Side-chain edits in a minibinder against a bacterial methyltransferase

The target is a bacterial SAM-dependent methyltransferase.

Target sequence: MTTPGPQTPGPQTPGPRPPAPRTAAENTPGEYFARMYAHRPDPWHLAERWYEQRKYALTLAALPEPHYRSAFEPGCSVGVLSELLATRCRALLAWDREETALAQARGRLADSPHVTLQHRALPGDWPAGRFDLVVLSELLYYFTAEDSARILHRAVASLEPAGTLLLVHWRPEVADHAQTGDAVHRQARAHPGLTRVAEHAEPDFLLDVFVRADLPAAPRLLSVAAAEGLR

Starting minibinder sequence: PTPEESSQELNALAYDHHHQSKYLYDPDYQGLLNRAEDLLENGVLTDQERALAEWIRRMIKKGMRIRARKNARERQ

Co-folded model of the target and the binder:
Amino acid sequence: MTTPGPQTPGPQTPGPRPPAPRTAAENTPGEYFARMYAHRPDPWHLAERWYEQRKYALTLAALPEPHYRSAFEPGCSVGVLSELLATRCRALLAWDREETALAQARGRLADSPHVTLQHRALPGDWPAGRFDLVVLSELLYYFTAEDSARILHRAVASLEPAGTLLLVHWRPEVADHAQTGDAVHRQARAHPGLTRVAEHAEPDFLLDVFVRADLPAAPRLLSVAAAEGLR
Amino acid sequence: PTPEESSQELNALAYDHHHQSKYLYDPDYQGLLNRAEDLLENGVLTDQERALAEWIRRMIKKGMRIRARKNARERQ
């Protein structure tokens, strides 16, 4: 989980360098999440609302493969989406920064031994290995533009060729978010290693499905119908 | 107030600010701000808790600006 080993900087040129500019924006603090979960077990009511149930159903339907070998879901919270994803994955790695949320997720996922739940925090941590699915659900707007761009870069680098990246985010402006959902979807849409293959847009959330396509790929890899020989 | 009561109020304030700012048509930002300022003035907070309360106060003020901008557009 550590960053790569330190790089030895090259020789410094003469004269002082100015300090790196400090960003004006800040990530949503981790302590905020700790306090939300200390107040109540499912503070965003993810398990109970029809809005969430419907959004998750659309999320699952939008995935172009019926089954994935190895999926990564950071920010899994109490595991509601994770439980649904588990039906489409041979292995699911699900992370959250809040152990209180993971305790609930462990209960929800007790019958899903192929799901690994770990106490980890972005942007500092990133898993080793490769995935054919990465799901970034209700996550990236907690980060500055710089950090969400870094997370997206790592997500793309971790995808297998033609792997799927799914983003789904709340759209209205929220004071305690570092960015809007629209802003983080624009970052992903502009990423040169991704090709968008599906989208769903509503007033309250955006859903984008991308494939990693910065390597040569047949056009059939970008279409479910083509992949199955339908015309 | 005890440290435990201040900690519980900080938890409730974080939750109420988020819930009101995200989901309500007409958040009570002034009420939320009064709670944040009372906690900062009268609460028994660790340094970490104080830093979070200050962050929440900034987010409440940000929410006020977001609401004001939205109301100005609707009058246009």

Every structure and binding effect described here is a computational prediction, with none measured experimentally.

The first candidate, Y15F+I66R, is predicted to bind more weakly than the starting design, which remains the parent. In the binder's first helix, Y15 packs against target M36, H39, R40 and P43 and hydrogen-bonds to H45. Phenylalanine lacks the hydroxyl and loses both that bond and the M36 contact. In the third helix, R66 gives up target A175 and forms no salt bridge with E173. Either edit could be responsible.

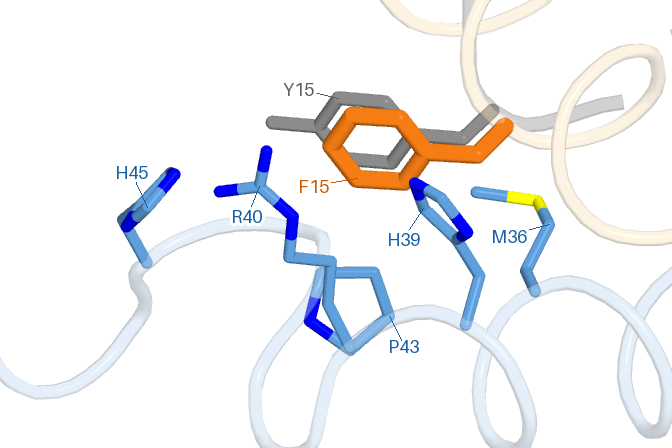
Y15F beside target M36, H39, R40, P43 and H45, with the old side chain gray, the new one orange and target residues blue. Dashes in these pictures mark polar contacts in a single prediction; only those that persist from model to model count as bonds in the text.

With S7E+R69K, predicted binding is essentially unchanged, and the parent stays. Binder E7 turns a hydrogen bond to target R35 into a salt bridge, while the shorter K69 loses the bridge to target E173. The effects may cancel, or both may be small.

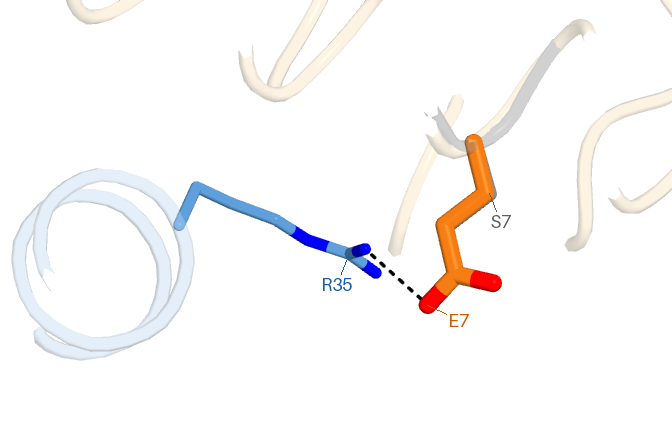
S7E near target R35, with the old binder laid onto the new pose.

Q48E+K62R also leaves predicted binding about the same and is not kept. Binder Q48 hydrogen-bonds to target E31, whereas glutamate puts a like charge beside it. Binder R62 preserves the lysine's bonds to the backbone of target A175 and H177 and adds a salt bridge to E173, perhaps offsetting the repulsion.

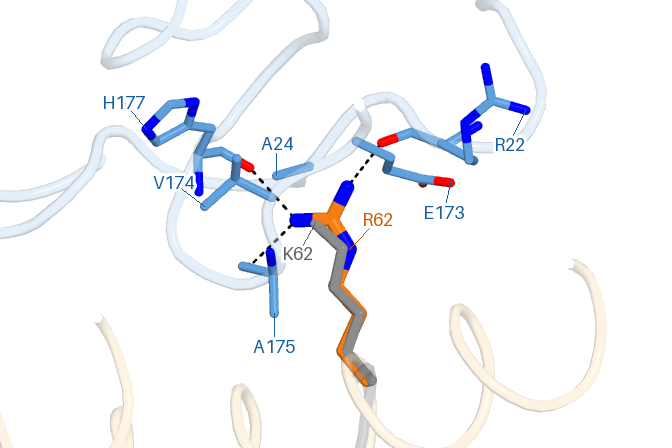
K62R with target R22, A24, E173, V174, A175 and H177.

A12S+H17L gives a predicted gain and becomes the parent. Both first-helix positions only graze the target before and after, 12 at H39 and 17 around A175, so their own contacts do not explain the result. Nearby, binder H18 now packs against target D176, and binder S21 bonds to the A175 backbone as binder K62 lets go of it. A subtle reseating of the helix may be the cause.

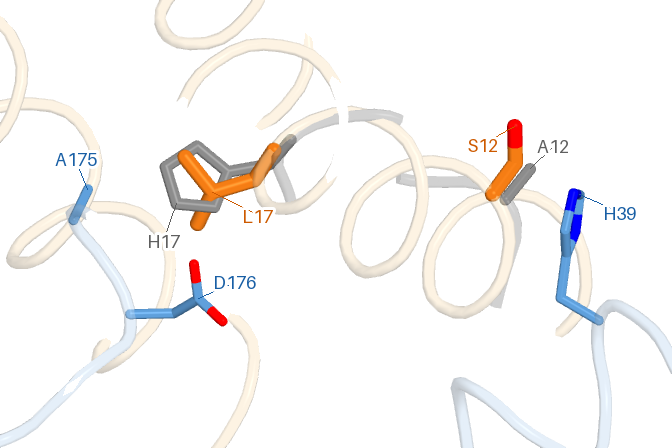
H17L and A12S with target H39, A175 and D176.

For Q48Y+E49M, predicted binding is about level with the parent, which is retained. Binder Y48 loses the hydrogen bond to target E31, and binder M49 merely brushes target R35, where glutamate had a salt bridge. These polar contacts seem to contribute little, possibly because water competes well for them.

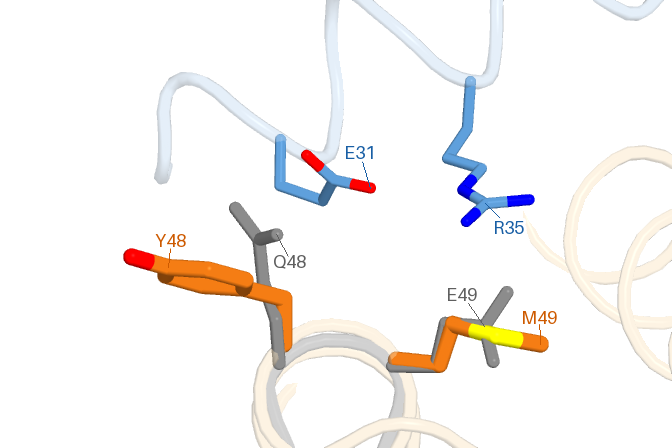
E49M and Q48Y beside target E31 and R35.

H19Q+K70R is predicted to boost binding and is carried forward. Binder H19 lightly touches target R49, and glutamine extends that faint contact to P43 and H45. Binder position 70 has no lasting contact with either side chain. The interface offers no clear reason for the result.

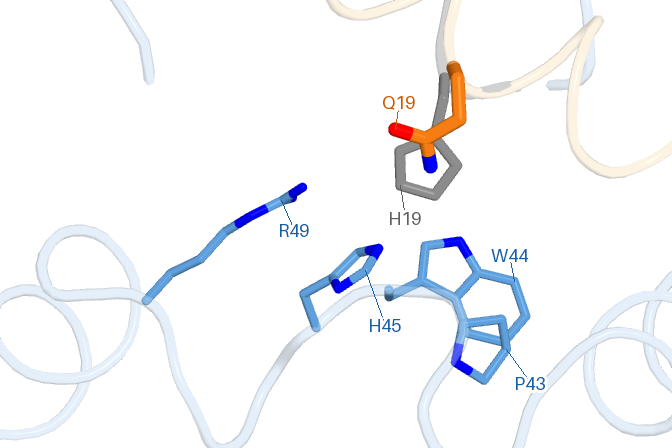
H19Q near target P43, W44, H45 and R49.

Predicted binding is improved by Q19E+E49F, which becomes the parent. The negative charge at binder position 19 converts a glancing contact into a salt bridge with target R49. Binder F49 surrenders the bridge to target R35 but packs against both R35 and E31, whose side-chain carbons offer a surface suited to a hydrophobic ring. Binder Y23 also gains packing against target W170. Both edits are plausible contributors.

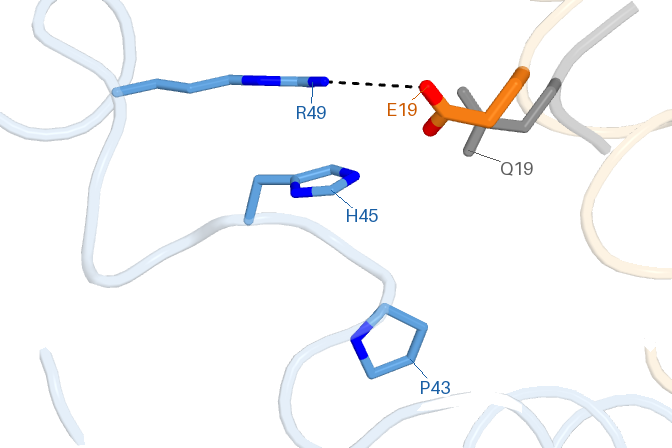
Q19E with target P43, H45 and R49.

L10M+L17Y produces a large predicted loss and is discarded. Binder L10 rests against target R35, but methionine holds no stable contact. The bulkier Y17 reaches target Y32 and hydrogen-bonds to D176, while binder N11, A14 and Y15 lose packing against target H39, Y32 and P43, respectively. The new contacts may come at the cost of the first helix's fit.

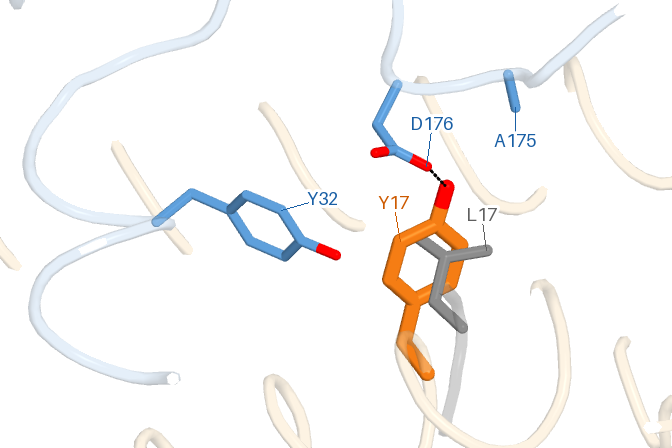
L17Y among target Y32, A175 and D176.

The candidate F49E+R67Q is predicted to bind more weakly, so the parent stands. Glutamate at binder position 49 restores the salt bridge to target R35 but loses the packing against E31, and binder Y23 leaves target W170. Binder position 67 has no persistent contact before or after, which points toward the loss of phenylalanine as the likelier cause.

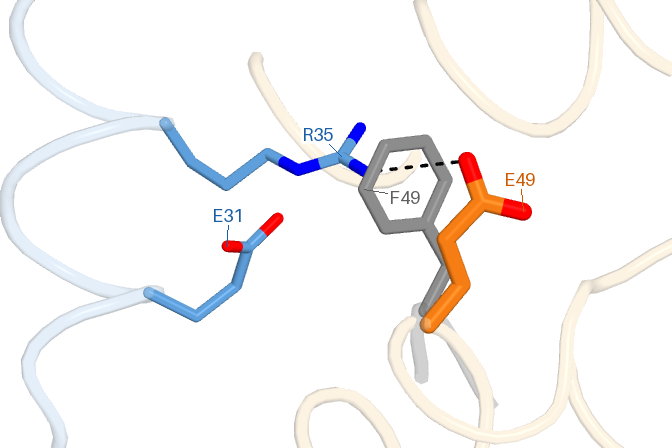
F49E beside target E31 and R35.

Y15Q+F49Y is predicted to diminish binding and is set aside. Binder Q15 still touches target M36 and H39 and bonds to the P43 backbone, but it loses the tyrosine's packing against R40 and P43 and its hydrogen bonds to R40 and H45. Binder Y49 keeps the ring's contacts and adds a bond to target R35. Position 15 is thus the stronger suspect, though neither edit is isolated.

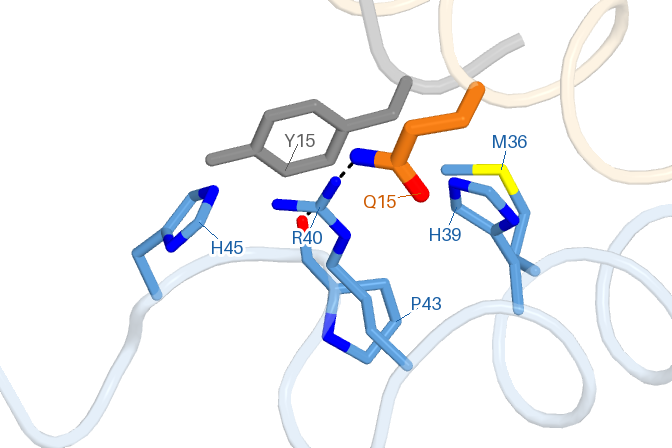
Y15Q with target M36, H39, R40, P43 and H45.

With S21V+R58E, predicted binding is greatly reduced, and the parent is kept. No reliable pose emerges, so only the old contacts can guide interpretation. Valine lacks the hydroxyl that lets binder S21 bond to the backbone of target A175, and reversing the charge of binder R58 would replace its salt bridge to target E26 with repulsion.

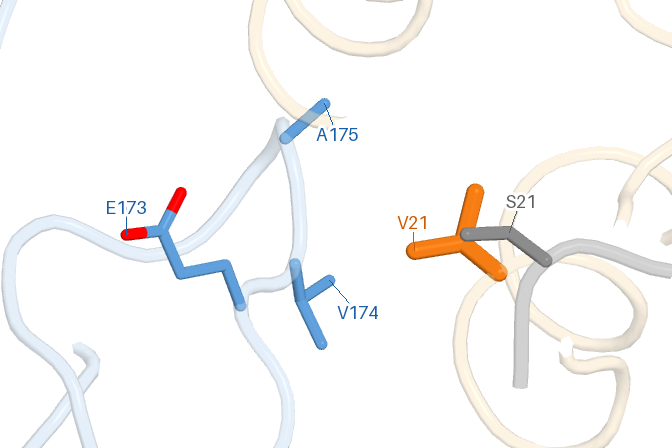
S21V near target E173, V174 and A175.

Y15E+W55V brings a large predicted loss and is dropped. Here too the complex cannot be modelled with confidence. In the parent, binder W55 spreads across target T28, P29, Y32 and D176, a surface valine is too small to cover, while glutamate removes the broad ring at binder position 15. Both helices probably lose an anchor.

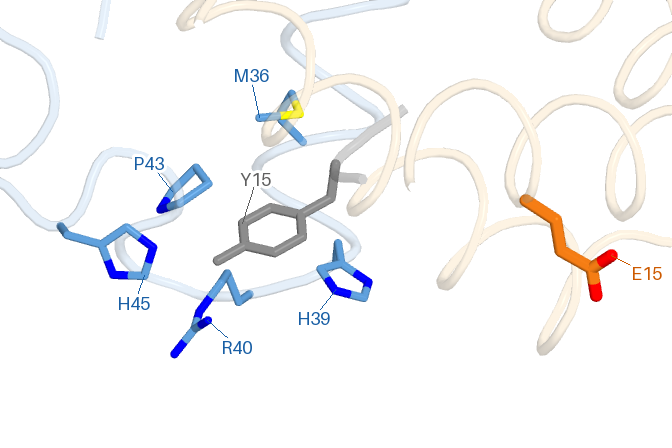
Y15E with target M36, H39, R40, P43 and H45, the variant laid onto the earlier design's pose.

Predicted binding is weaker for F49D+K62R, leaving the parent in place. Binder D49 forms a salt bridge with target R35 but loses the ring's packing against R35 and E31. Binder R62 keeps the bond to the backbone of target H177 and adds one to A178. Since K62R appeared earlier in a neutral candidate, the acid at 49 is the more probable cause.

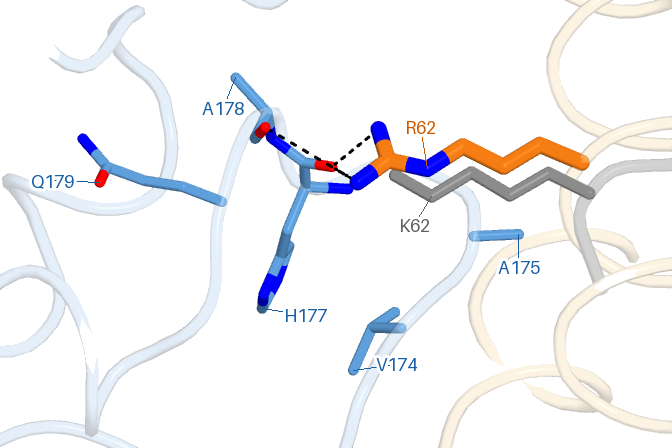
K62R beside target V174, A175, H177, A178 and Q179.

Y15R+W55Y is predicted to bind far more weakly and is not adopted. The binder shifts position, and neither new side chain holds a stable contact. Arginine at 15 would face target R40, a like charge, and tyrosine at 55 offers less surface than tryptophan. Either could unsettle the original pose.

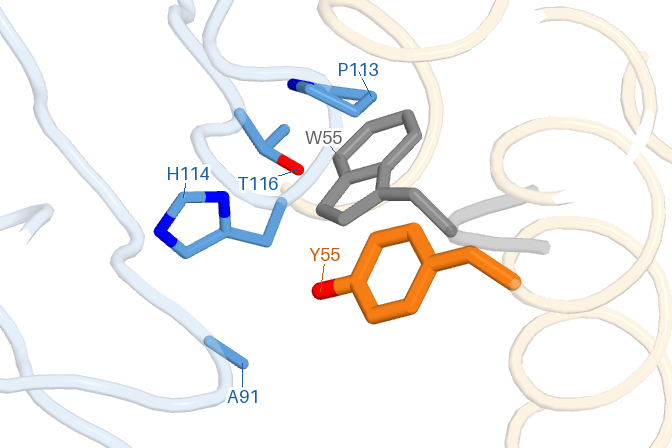
W55Y with target A91, P113, H114 and T116, the old binder laid onto the new pose.

F49L+R58K leaves predicted binding essentially unchanged, and the parent is retained. Binder L49 packs against target E31 and R35 as phenylalanine does, and binder K58 preserves the salt bridge to target E26. This suggests that hydrophobic bulk suffices at 49 and a positive charge at 58.

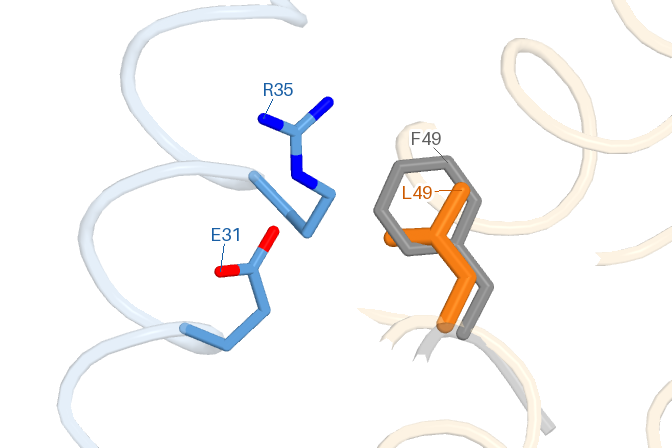
F49L beside target E31 and R35.

The best design is the parent established by Q19E+E49F. It differs from the start by A12S+H17L+H19E+E49F+K70R, has a confidently modelled interface and is predicted to bind far more tightly.

Final minibinder sequence: PTPEESSQELNSLAYDLHEQSKYLYDPDYQGLLNRAEDLLENGVLTDQFRALAEWIRRMIKKGMRIRARRNARERQ

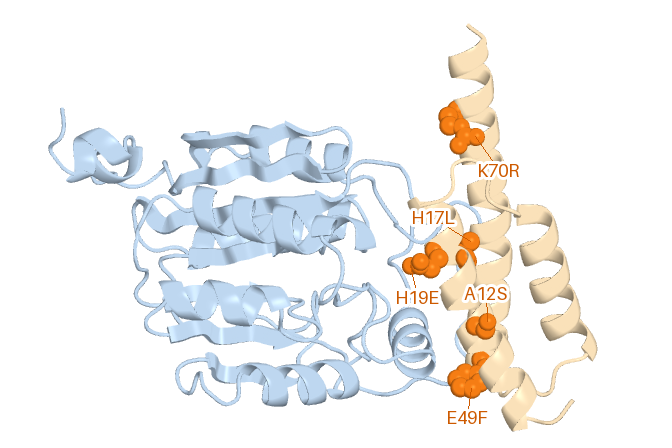
The final complex, with the target pale blue, the binder pale orange and side chains that differ from the start as orange spheres.

The predictions favor a binder with a large aromatic anchor on each contacting helix: Y15 against target M36, H39, R40 and P43, bonding to R40 and H45, and W55 across target T28, P29, Y32 and D176. Every candidate replacing either shows a predicted loss, although edits always come in pairs. Binder H18, L52 and M59, never varied, add packing around target W44, Y32 and A175, respectively. Near target E31 and R35, the models prefer phenylalanine or leucine at binder position 49, with L10 also resting against R35.

Around this packing, the predictions favor an acid at binder position 19 facing target R49, a base at 58 facing target E26, and serine at 21 bonding to the backbone of target A175. Binder positions 7, 48, 62 and 69 appear more tolerant. The changes to avoid, on these predictions, are shrinking or charging the anchors, placing an acid at 49 or 58, and crowding position 17 with a large ring.